Side-chain changes in a nanobody against an RsmF domain protein

The target surface covered by the nanobody was a patchwork of helices, strands and loops, rich in aromatic and aliphatic side chains with a few charges among them. It belonged to an RsmF rRNA methyltransferase first C-terminal domain-containing protein from Lactobacillaceae, and the sequence used may be just one domain. All structures and outcomes here were computed, and none was confirmed by experiment.

Target sequence: EQLELWQAFSQELVGTDLFASADLKLVGDYLYYSPKTWPRLANLRYLRPGLLLGVFKKKRFEPSYTLALALKPSQVKRVLAVSESEWENYVKGNVLTTVSSQKNGWYLLTCQQKGFAFGKKVNQQIKNFFPKALRFY

Starting nanobody: QVQLVESGGGLVQAGGSLRLSCGASGTIVIFFATGWYRQASGKQRELVASIFINGFTLYADSVKGRFTISRDNAKNTVYLQMNSLKPEDTAVYYCKAVTFPRHPANSYWGQGTQVTVSS

Predicted structure:
């Protein structure tokens, strides 16, 4: 079920219930967080009527870049720090190479200790999920 | 509806400086990113610099070290400081901003401001 996919992703990424299930709203395949009282998250106060958490695809959940901007790196268990050069390449749509031995899966990507996107680690690569509409190239 | 207004263009000699401004008017909207593009006569529009909501910046290689993008949140204005200008920087400079939509991002363009750098 879609809720189980979100719960699995959320547990792996943050390990806590930052986004209470009662505040989740599904619109089509898009999952939003829309609480009555907004907790303090990075940039969250300007994303009304709700924070887009991600989209459900065939039997998987893909996190949104807006979720990446809303999370503080200190709230996240699965973080990969990248250099400024790697940040530039990622926001241009390129796949990154990593030497990290961490498990495969979704990671919050950070540069200069600030989250900027999610990337999916597959062995020595970080697959690119940065939205084309947000590229400035 | 959001309207972007550029200002600060003009004629300057090579080696000089200009500061472009991009102000937003209309409905209060939070931008994910704001940036500057330029288009020289007969050429394709190209990205010059961008600043993201989280403070990160990105520059075209041709302007790194010479141009600086910054944001004044109180004035809802984005600036492009252009130093050490060269004749090849001559172009119409456009401000672009992108918002947080549910699906494809909505983007807005300004009308452009001419920058001319004489040799």
């Amino acid at each position: 079920e879609q809720l189980e996919l979100w719960q699995a992703f959320s547990q792996e990424l943050v390990g806590t219930d930052l986004f209470a299930s009662a505040d989740l709203k599904l619109v089509g395949d898009y999952l939003y967080y829309s609480p009555k009282t907004w907790p303090r998250l990075a940039n969250l106060r300007y994303l009304r009527p709700g924070l887009l958490l991600g989209v459900f695809k065939k039997k998987r959940f893909e996190p949104s870049y807006t979720l990446a901007l809303a999370l503080k790196p200190s709230q996240v268990k699965r973080v990969l720090a990248v250099s400024e050069s790697e940040w530039e390449n990622y926001v241009k749509g390129n796949v990154l190479t990593t030497v990290s031995s961490q498990k495969n899966g979704w990671y919050l990507l950070t540069c200069q200790q600030k989250g900027f996107a999610f990337g999916k680690k597959v062995n020595q690569q970080i697959k690119n999920f940065f939205p084309k509409a947000l590229r400035f190239y | 509806q959001v309207q972007l207004v550029e200002s600060g263009g003009g004629l300057v000699q090579a080696g000089g400086s200009l500061r472009l401004s991009c102000g937003a008017s209309g409905t209060i909207v939070i931008f994910f990113a704001t940036g500057w593009y330029r288009q020289a006569s007969g050429k394709q529009r190209e990205l010059v610099a961008s600043i993201f909501i989280n403070g990160f910046t990105l520059y075209a290689d041709s302007v790194k070290g010479r141009f600086t993008i910054s944001r004044d949140n109180a004035k809802n204005t984005v600036y492009l400081q252009m130093n050490s200008l060269k004749p090849e920087d001559t172009a119409v400079y456009y401000c672009k901003a992108v918002t947080f939509p549910r699906h494809p991002a909505n983007s807005y363009w300004g009308q452009g401001t001419q920058v001319t750098v004489s040799s």

Numbering ran sequentially along each chain, without an antibody scheme. Every change was made in the binder, on the running best, which at first was the starting nanobody.

Pro101Arg replaced a CDR3 proline that had no stable contact with the target. Predicted binding was stronger, and the mutant became the running best. The arginine found no partner either, but binder Phe100 moved from target Leu47 to Pro131 and Leu134, and binder Tyr37 gained a hydrogen bond to the backbone of target Phe136. Binder Lys64 lost its salt bridge to target Glu88. Removing the proline may have let the loop settle differently.

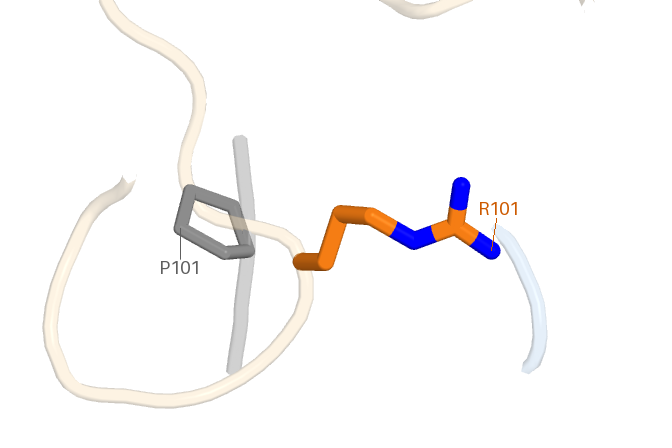
Pro101Arg, with the old side chain gray and the new one orange; target residues, blue in close-ups, were too distant to draw. The close-ups each come from a single predicted structure, whose polar contacts are dashed; only those that persist from model to model count as bonds in the text.

Ala105Ser added a hydroxyl to a CDR3 residue that grazed target Ala133. It was predicted to be very harmful. No reliable binding arrangement emerged, so there were no contacts to explain the effect.

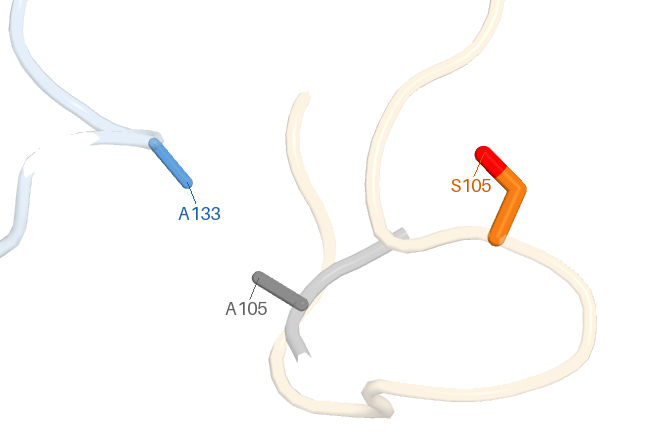
Ala105Ser laid onto the earlier design's pose, beside target Ala133.

Ser50Arg/Phe56Leu changed two CDR2 residues: the serine lay against target Phe136, and the phenylalanine against target Trp87, Cys111, Lys114 and Phe116. The mutant was a far poorer predicted binder and could not be placed with confidence. A long, charged arginine may not have fitted beside Phe136, although it was not tested alone.

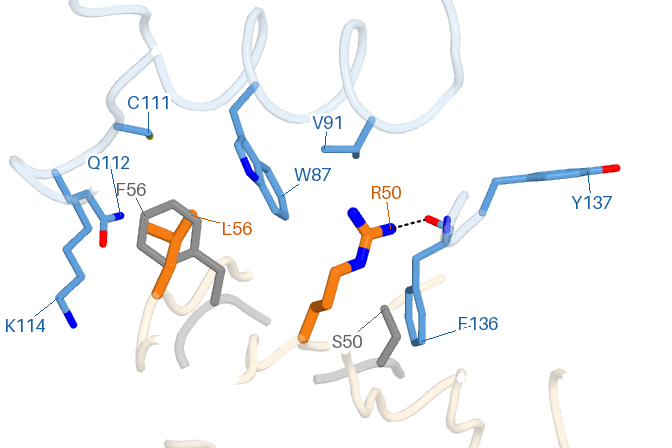
Ser50Arg/Phe56Leu among target residues including Trp87, Cys111, Lys114 and Phe136.

Phe56Leu alone removed the ring from that same patch around target Trp87. Predicted binding was weaker. Leucine kept the old partners and added target Gln112, but a branched side chain probably matched this partly aromatic surface less well than a flat ring. The milder loss suggested that Ser50Arg had added to the damage in the pair.

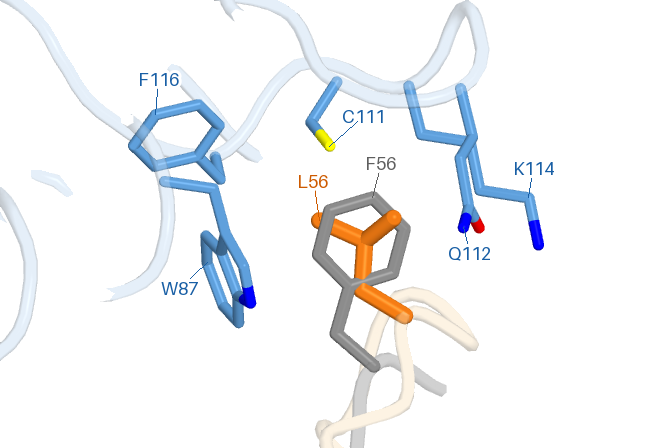
Phe56Leu with target Trp87, Cys111, Gln112, Lys114 and Phe116.

Phe100Leu altered the CDR3 residue resting on target Pro131 and Leu134. This change was predicted to be harmful. Leucine lay against target Leu47 and Tyr65 instead, and binder Tyr37 lost its hydrogen bond. The larger ring may have been needed to hold CDR3 against the target loop carrying Pro131.

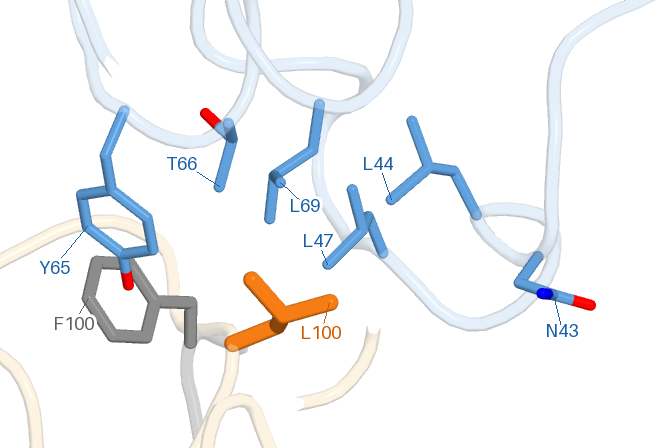
Phe100Leu, with the old binder laid onto the new pose, near target Leu47, Tyr65, Thr66 and Leu69.

Phe56Gln put a polar amide where the ring had met target Trp87, Cys111, Lys114 and Phe116. The result was a poorer predicted binder. Glutamine retained only Trp87, and the hydrogen bond from binder Tyr37 disappeared. An amide was probably a poor cover for this largely nonpolar patch.

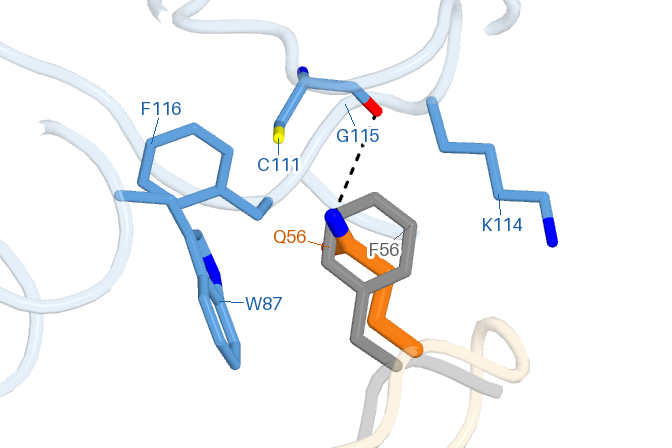
Phe56Gln with target Trp87, Cys111, Lys114, Gly115 and Phe116.

Val29Ile/Phe56Leu enlarged a CDR1 valine that had no lasting target contact and replaced the ring beside target Trp87. Together the changes were predicted to be harmless, with no clear gain, and were not kept. Binder Ile29 had no regular partner, while Leu56 again added target Gln112. Since Phe56Leu alone had been unfavorable, the isoleucine may have compensated indirectly, by a route the contacts did not reveal.

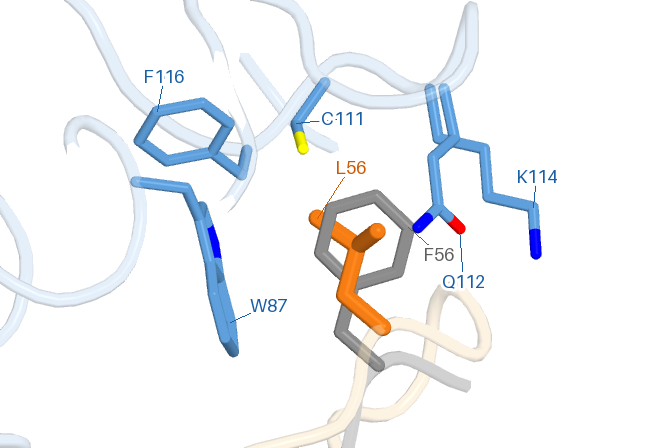
The Phe56Leu change of this pair, with target Trp87, Cys111, Gln112, Lys114 and Phe116.

Ser50Asp introduced a negative charge at the CDR2 serine touching target Phe136. Predicted binding was much weaker, and no dependable pose was found. Burying a carboxylate against an aromatic ring would cost it its water without supplying a countercharge. Along with the arginine mutant, this suggested a site suited to a small, neutral residue.

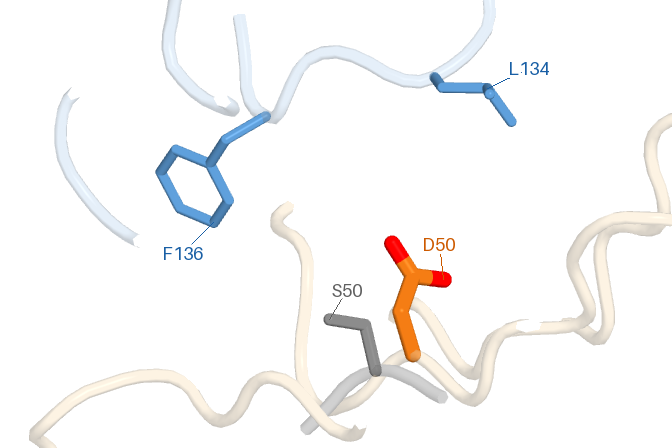
Ser50Asp with target Leu134 and Phe136.

Thr34Leu changed a CDR1 threonine in only marginal contact with target Phe136. It gave a far poorer predicted binder, whose position on the target was uncertain. The larger side chain may have disturbed how the nanobody supported CDR1.

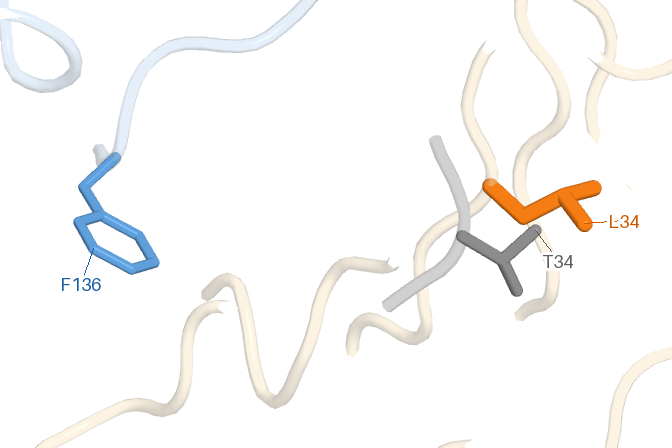
Thr34Leu beside target Phe136.

Thr57Arg lengthened a CDR2 residue that brushed target Trp87. The change was predicted to be very harmful. Arginine only skimmed target Glu84 and Trp87, while binder Tyr37 lost its hydrogen bond and binder Phe32 replaced Phe52 against target Phe130. The cost may have come from this rearrangement, as the arginine's own contacts explained little.

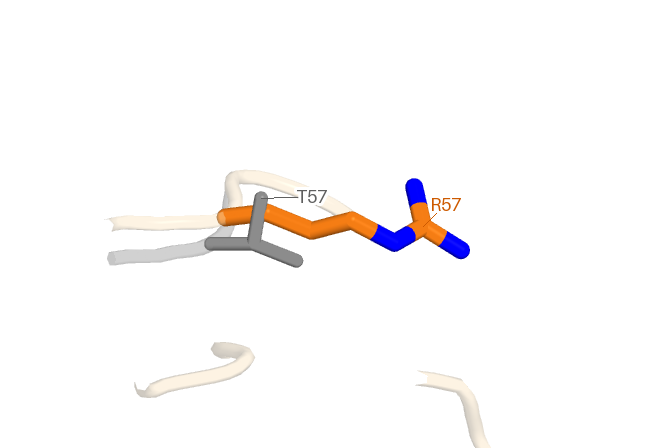
Thr57Arg, with no target residue near enough to be drawn.

Ile30Leu/Asn54His involved both CDR1 and CDR2. The isoleucine had touched target Tyr46 and Leu47, and the asparagine had lain against target Leu69 while hydrogen bonding to the Gly115 backbone. Predicted binding was weaker. Leucine kept only Tyr46, and histidine traded the old contacts for target Phe116 and a backbone hydrogen bond to Lys114. Losing the asparagine's interactions was a plausible cost, but neither change was isolated.

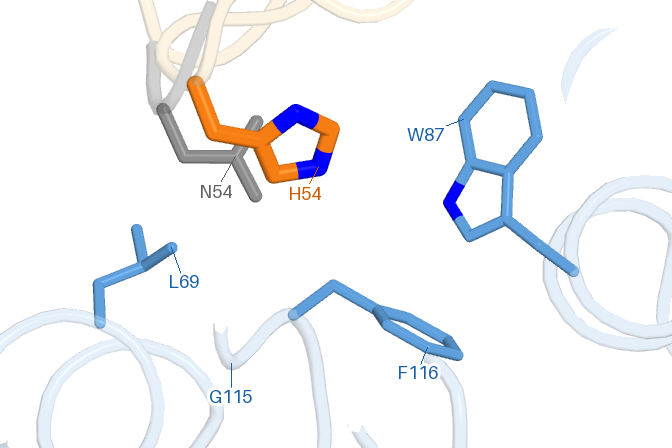
The Asn54His change of this pair, with target Leu69, Trp87, Gly115 and Phe116.

Ile30Val/Phe31Asp shortened the isoleucine on target Tyr46 and Leu47 and put an acid in place of its CDR1 neighbor, which had no consistent target contact. This was a better predicted binder and became the running best. Neither new residue held a stable contact in this model. Binder Phe32 left target Tyr65, Thr66 and Leu69, while binder Phe52 gained target Val91 and Phe136, and binder Ile53 gained Leu69. The pair may have let CDR2 seat more closely, though their separate shares were unknown.

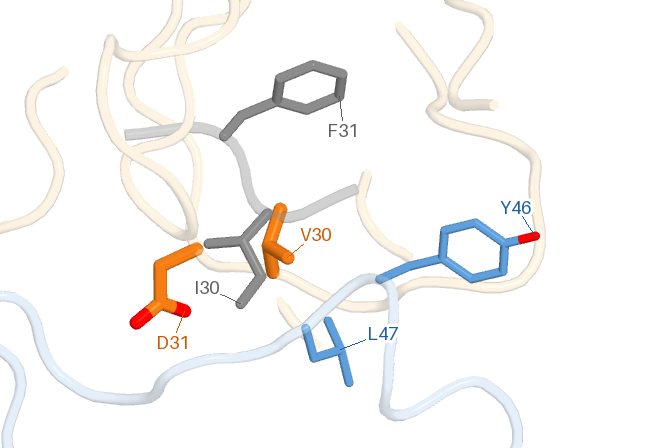
Ile30Val/Phe31Asp with target Tyr46 and Leu47.

Thr34Trp/Arg102Ile replaced the threonine at the edge of target Phe136 and a CDR3 arginine with no regular target partner. Predicted binding was much weaker. Neither new side chain added a contact, binder Tyr37 lost its hydrogen bond, and binder Val98 left target Ala133. Excess bulk at position 34 would agree with the Thr34Leu result, but Arg102Ile could also have contributed.

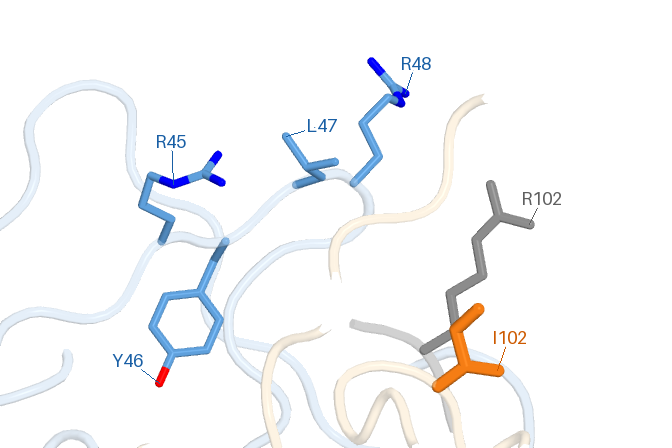
The Arg102Ile change of this pair, with target Arg45, Tyr46, Leu47 and Arg48.

Ala33Gly removed a CDR1 methyl group that sat against target Phe136. It was predicted to be very harmful. Glycine lost that contact, as did binder Val98, and binder Arg71 came close to the like charge of target Arg45. The methyl probably filled a small space beside the ring, and glycine may also have loosened the loop.

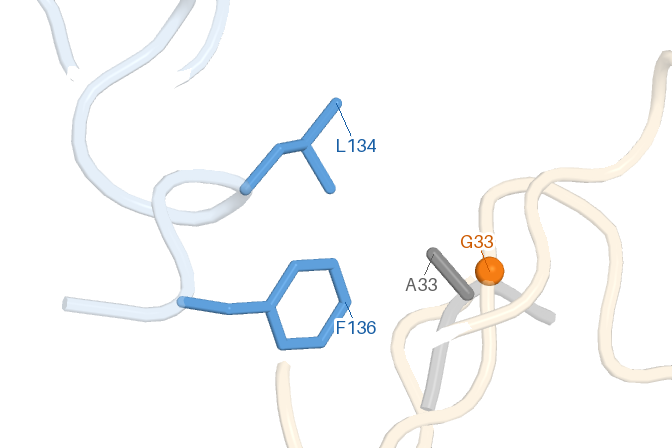
Ala33Gly with target Leu134 and Phe136.

Leu58Trp enlarged the CDR2 residue lying across target Trp87 and Glu88. The mutant was a far poorer predicted binder. Tryptophan kept both partners, but the nanobody shifted: binder Leu47 left target Tyr137, binder Phe52 left target Val91, and binder Tyr37 lost its hydrogen bond. The indole seemed to fit only by displacing other parts of the interface.

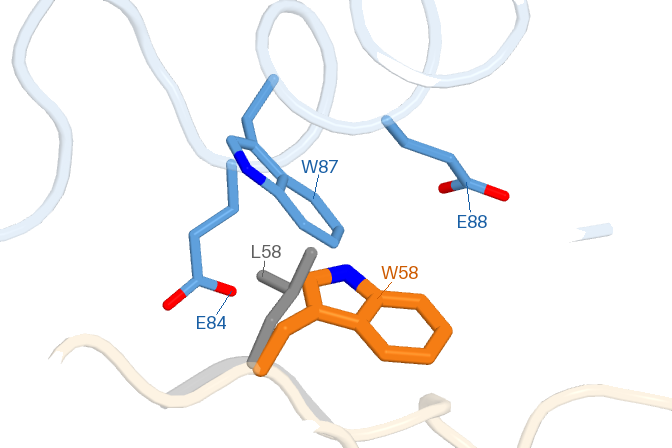
Leu58Trp, with the old binder laid onto the new pose, near target Glu84, Trp87 and Glu88.

His103Leu exchanged a CDR3 histidine that touched target Tyr30 and Leu52. Predicted binding was essentially unchanged, and the running best kept its histidine. Leucine held neither contact, which suggested that this part of the interface contributed little.

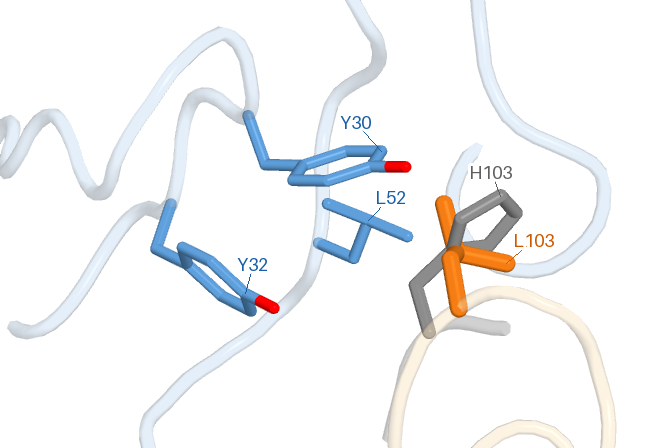
His103Leu with target Tyr30, Tyr32 and Leu52.

Phe52Tyr added a hydroxyl to the CDR2 ring nestled among target Trp87, Val91, Phe130 and Phe136. The change was predicted to be helpful and was carried into the running best. Tyrosine kept the same partners, so the contacts did not explain the gain. Its hydroxyl may have offered a polar group to nearby target backbone while preserving the aromatic fit.

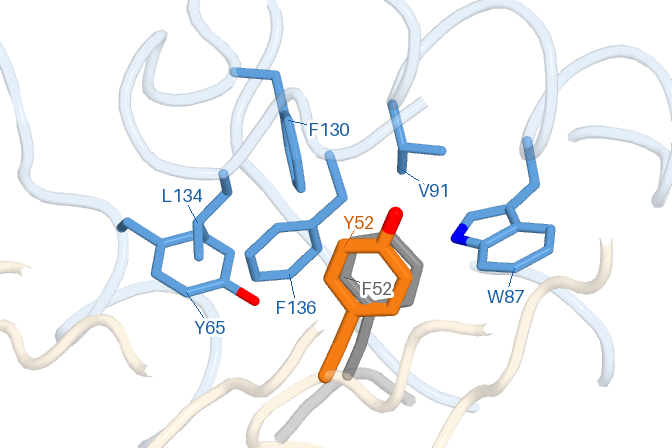
Phe52Tyr with target Tyr65, Trp87, Val91, Phe130, Leu134 and Phe136.

Phe56Leu was then made in this new background, where the ring touched target Trp87, Cys111 and Lys114. Predicted binding was weaker. Leucine exchanged Cys111 for target Gln112 and Phe116, binder Asn54 lost its backbone hydrogen bond to Lys114, and binder Leu58 left Trp87. New polar contacts, including a hydrogen bond from binder Tyr52 to the target Leu134 backbone and a salt bridge from binder Lys64 to target Glu88, apparently did not make up for the missing ring.

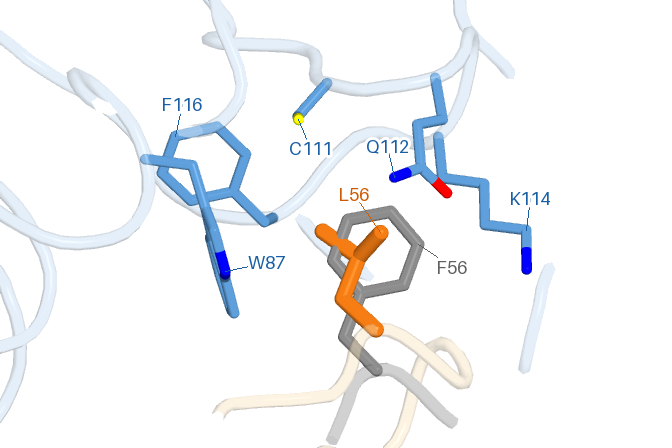
Phe56Leu beside target Trp87, Cys111, Gln112, Lys114 and Phe116.

The best design overall carried Ile30Val/Phe31Asp/Phe52Tyr/Pro101Arg. It was a far better predicted binder than the starting nanobody, with an interface modelled at moderate confidence.

Final nanobody: QVQLVESGGGLVQAGGSLRLSCGASGTIVVDFATGWYRQASGKQRELVASIYINGFTLYADSVKGRFTISRDNAKNTVYLQMNSLKPEDTAVYYCKAVTFRRHPANSYWGQGTQVTVSS

In its model, binder Asp31 lay against target Arg45 and Tyr46 and formed a salt bridge with the arginine, which had not been a stable contact when the aspartate first appeared. Binder framework residues Asn73 and Asn76 also hydrogen bonded to Arg45.

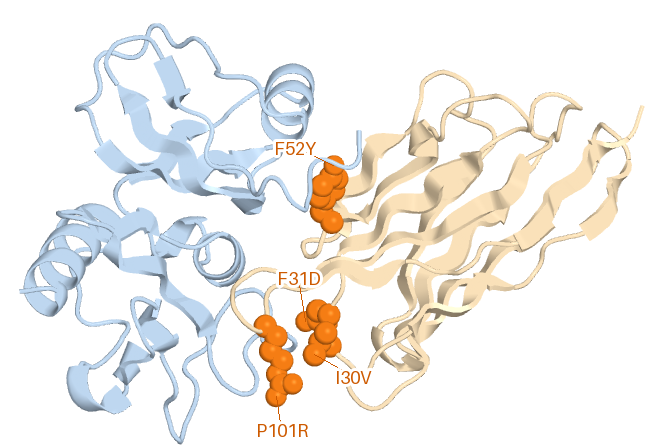
The whole final complex, with the target pale blue, the binder pale orange and the side chains that differ from the start as orange spheres.

The predictions favored a binder fitted closely around target Phe136 and Trp87. Phe136 was enclosed by binder Ala33, Tyr37, Leu47, Ser50, Tyr52, Lys96 and Val98, with a methyl preferred at 33 and a small neutral side chain at 50. Around Trp87, the preferred binder residues were tyrosine at 52, phenylalanine at 56 and a medium-sized leucine at 58. An aromatic ring at binder position 100 covered target Pro131 and Leu134, while binder Tyr37 and Asn54 supplied hydrogen bonds to the target backbone. Arginine was favored over proline at 101, valine at 30 and aspartate at 31 were favored as a pair, and 103 tolerated leucine. The predictions argued against charge at binder position 50, glycine at 33, added bulk at 34 or 58, arginine at 57, serine at 105 and, as a lone change, removal of the ring at 56 or 100.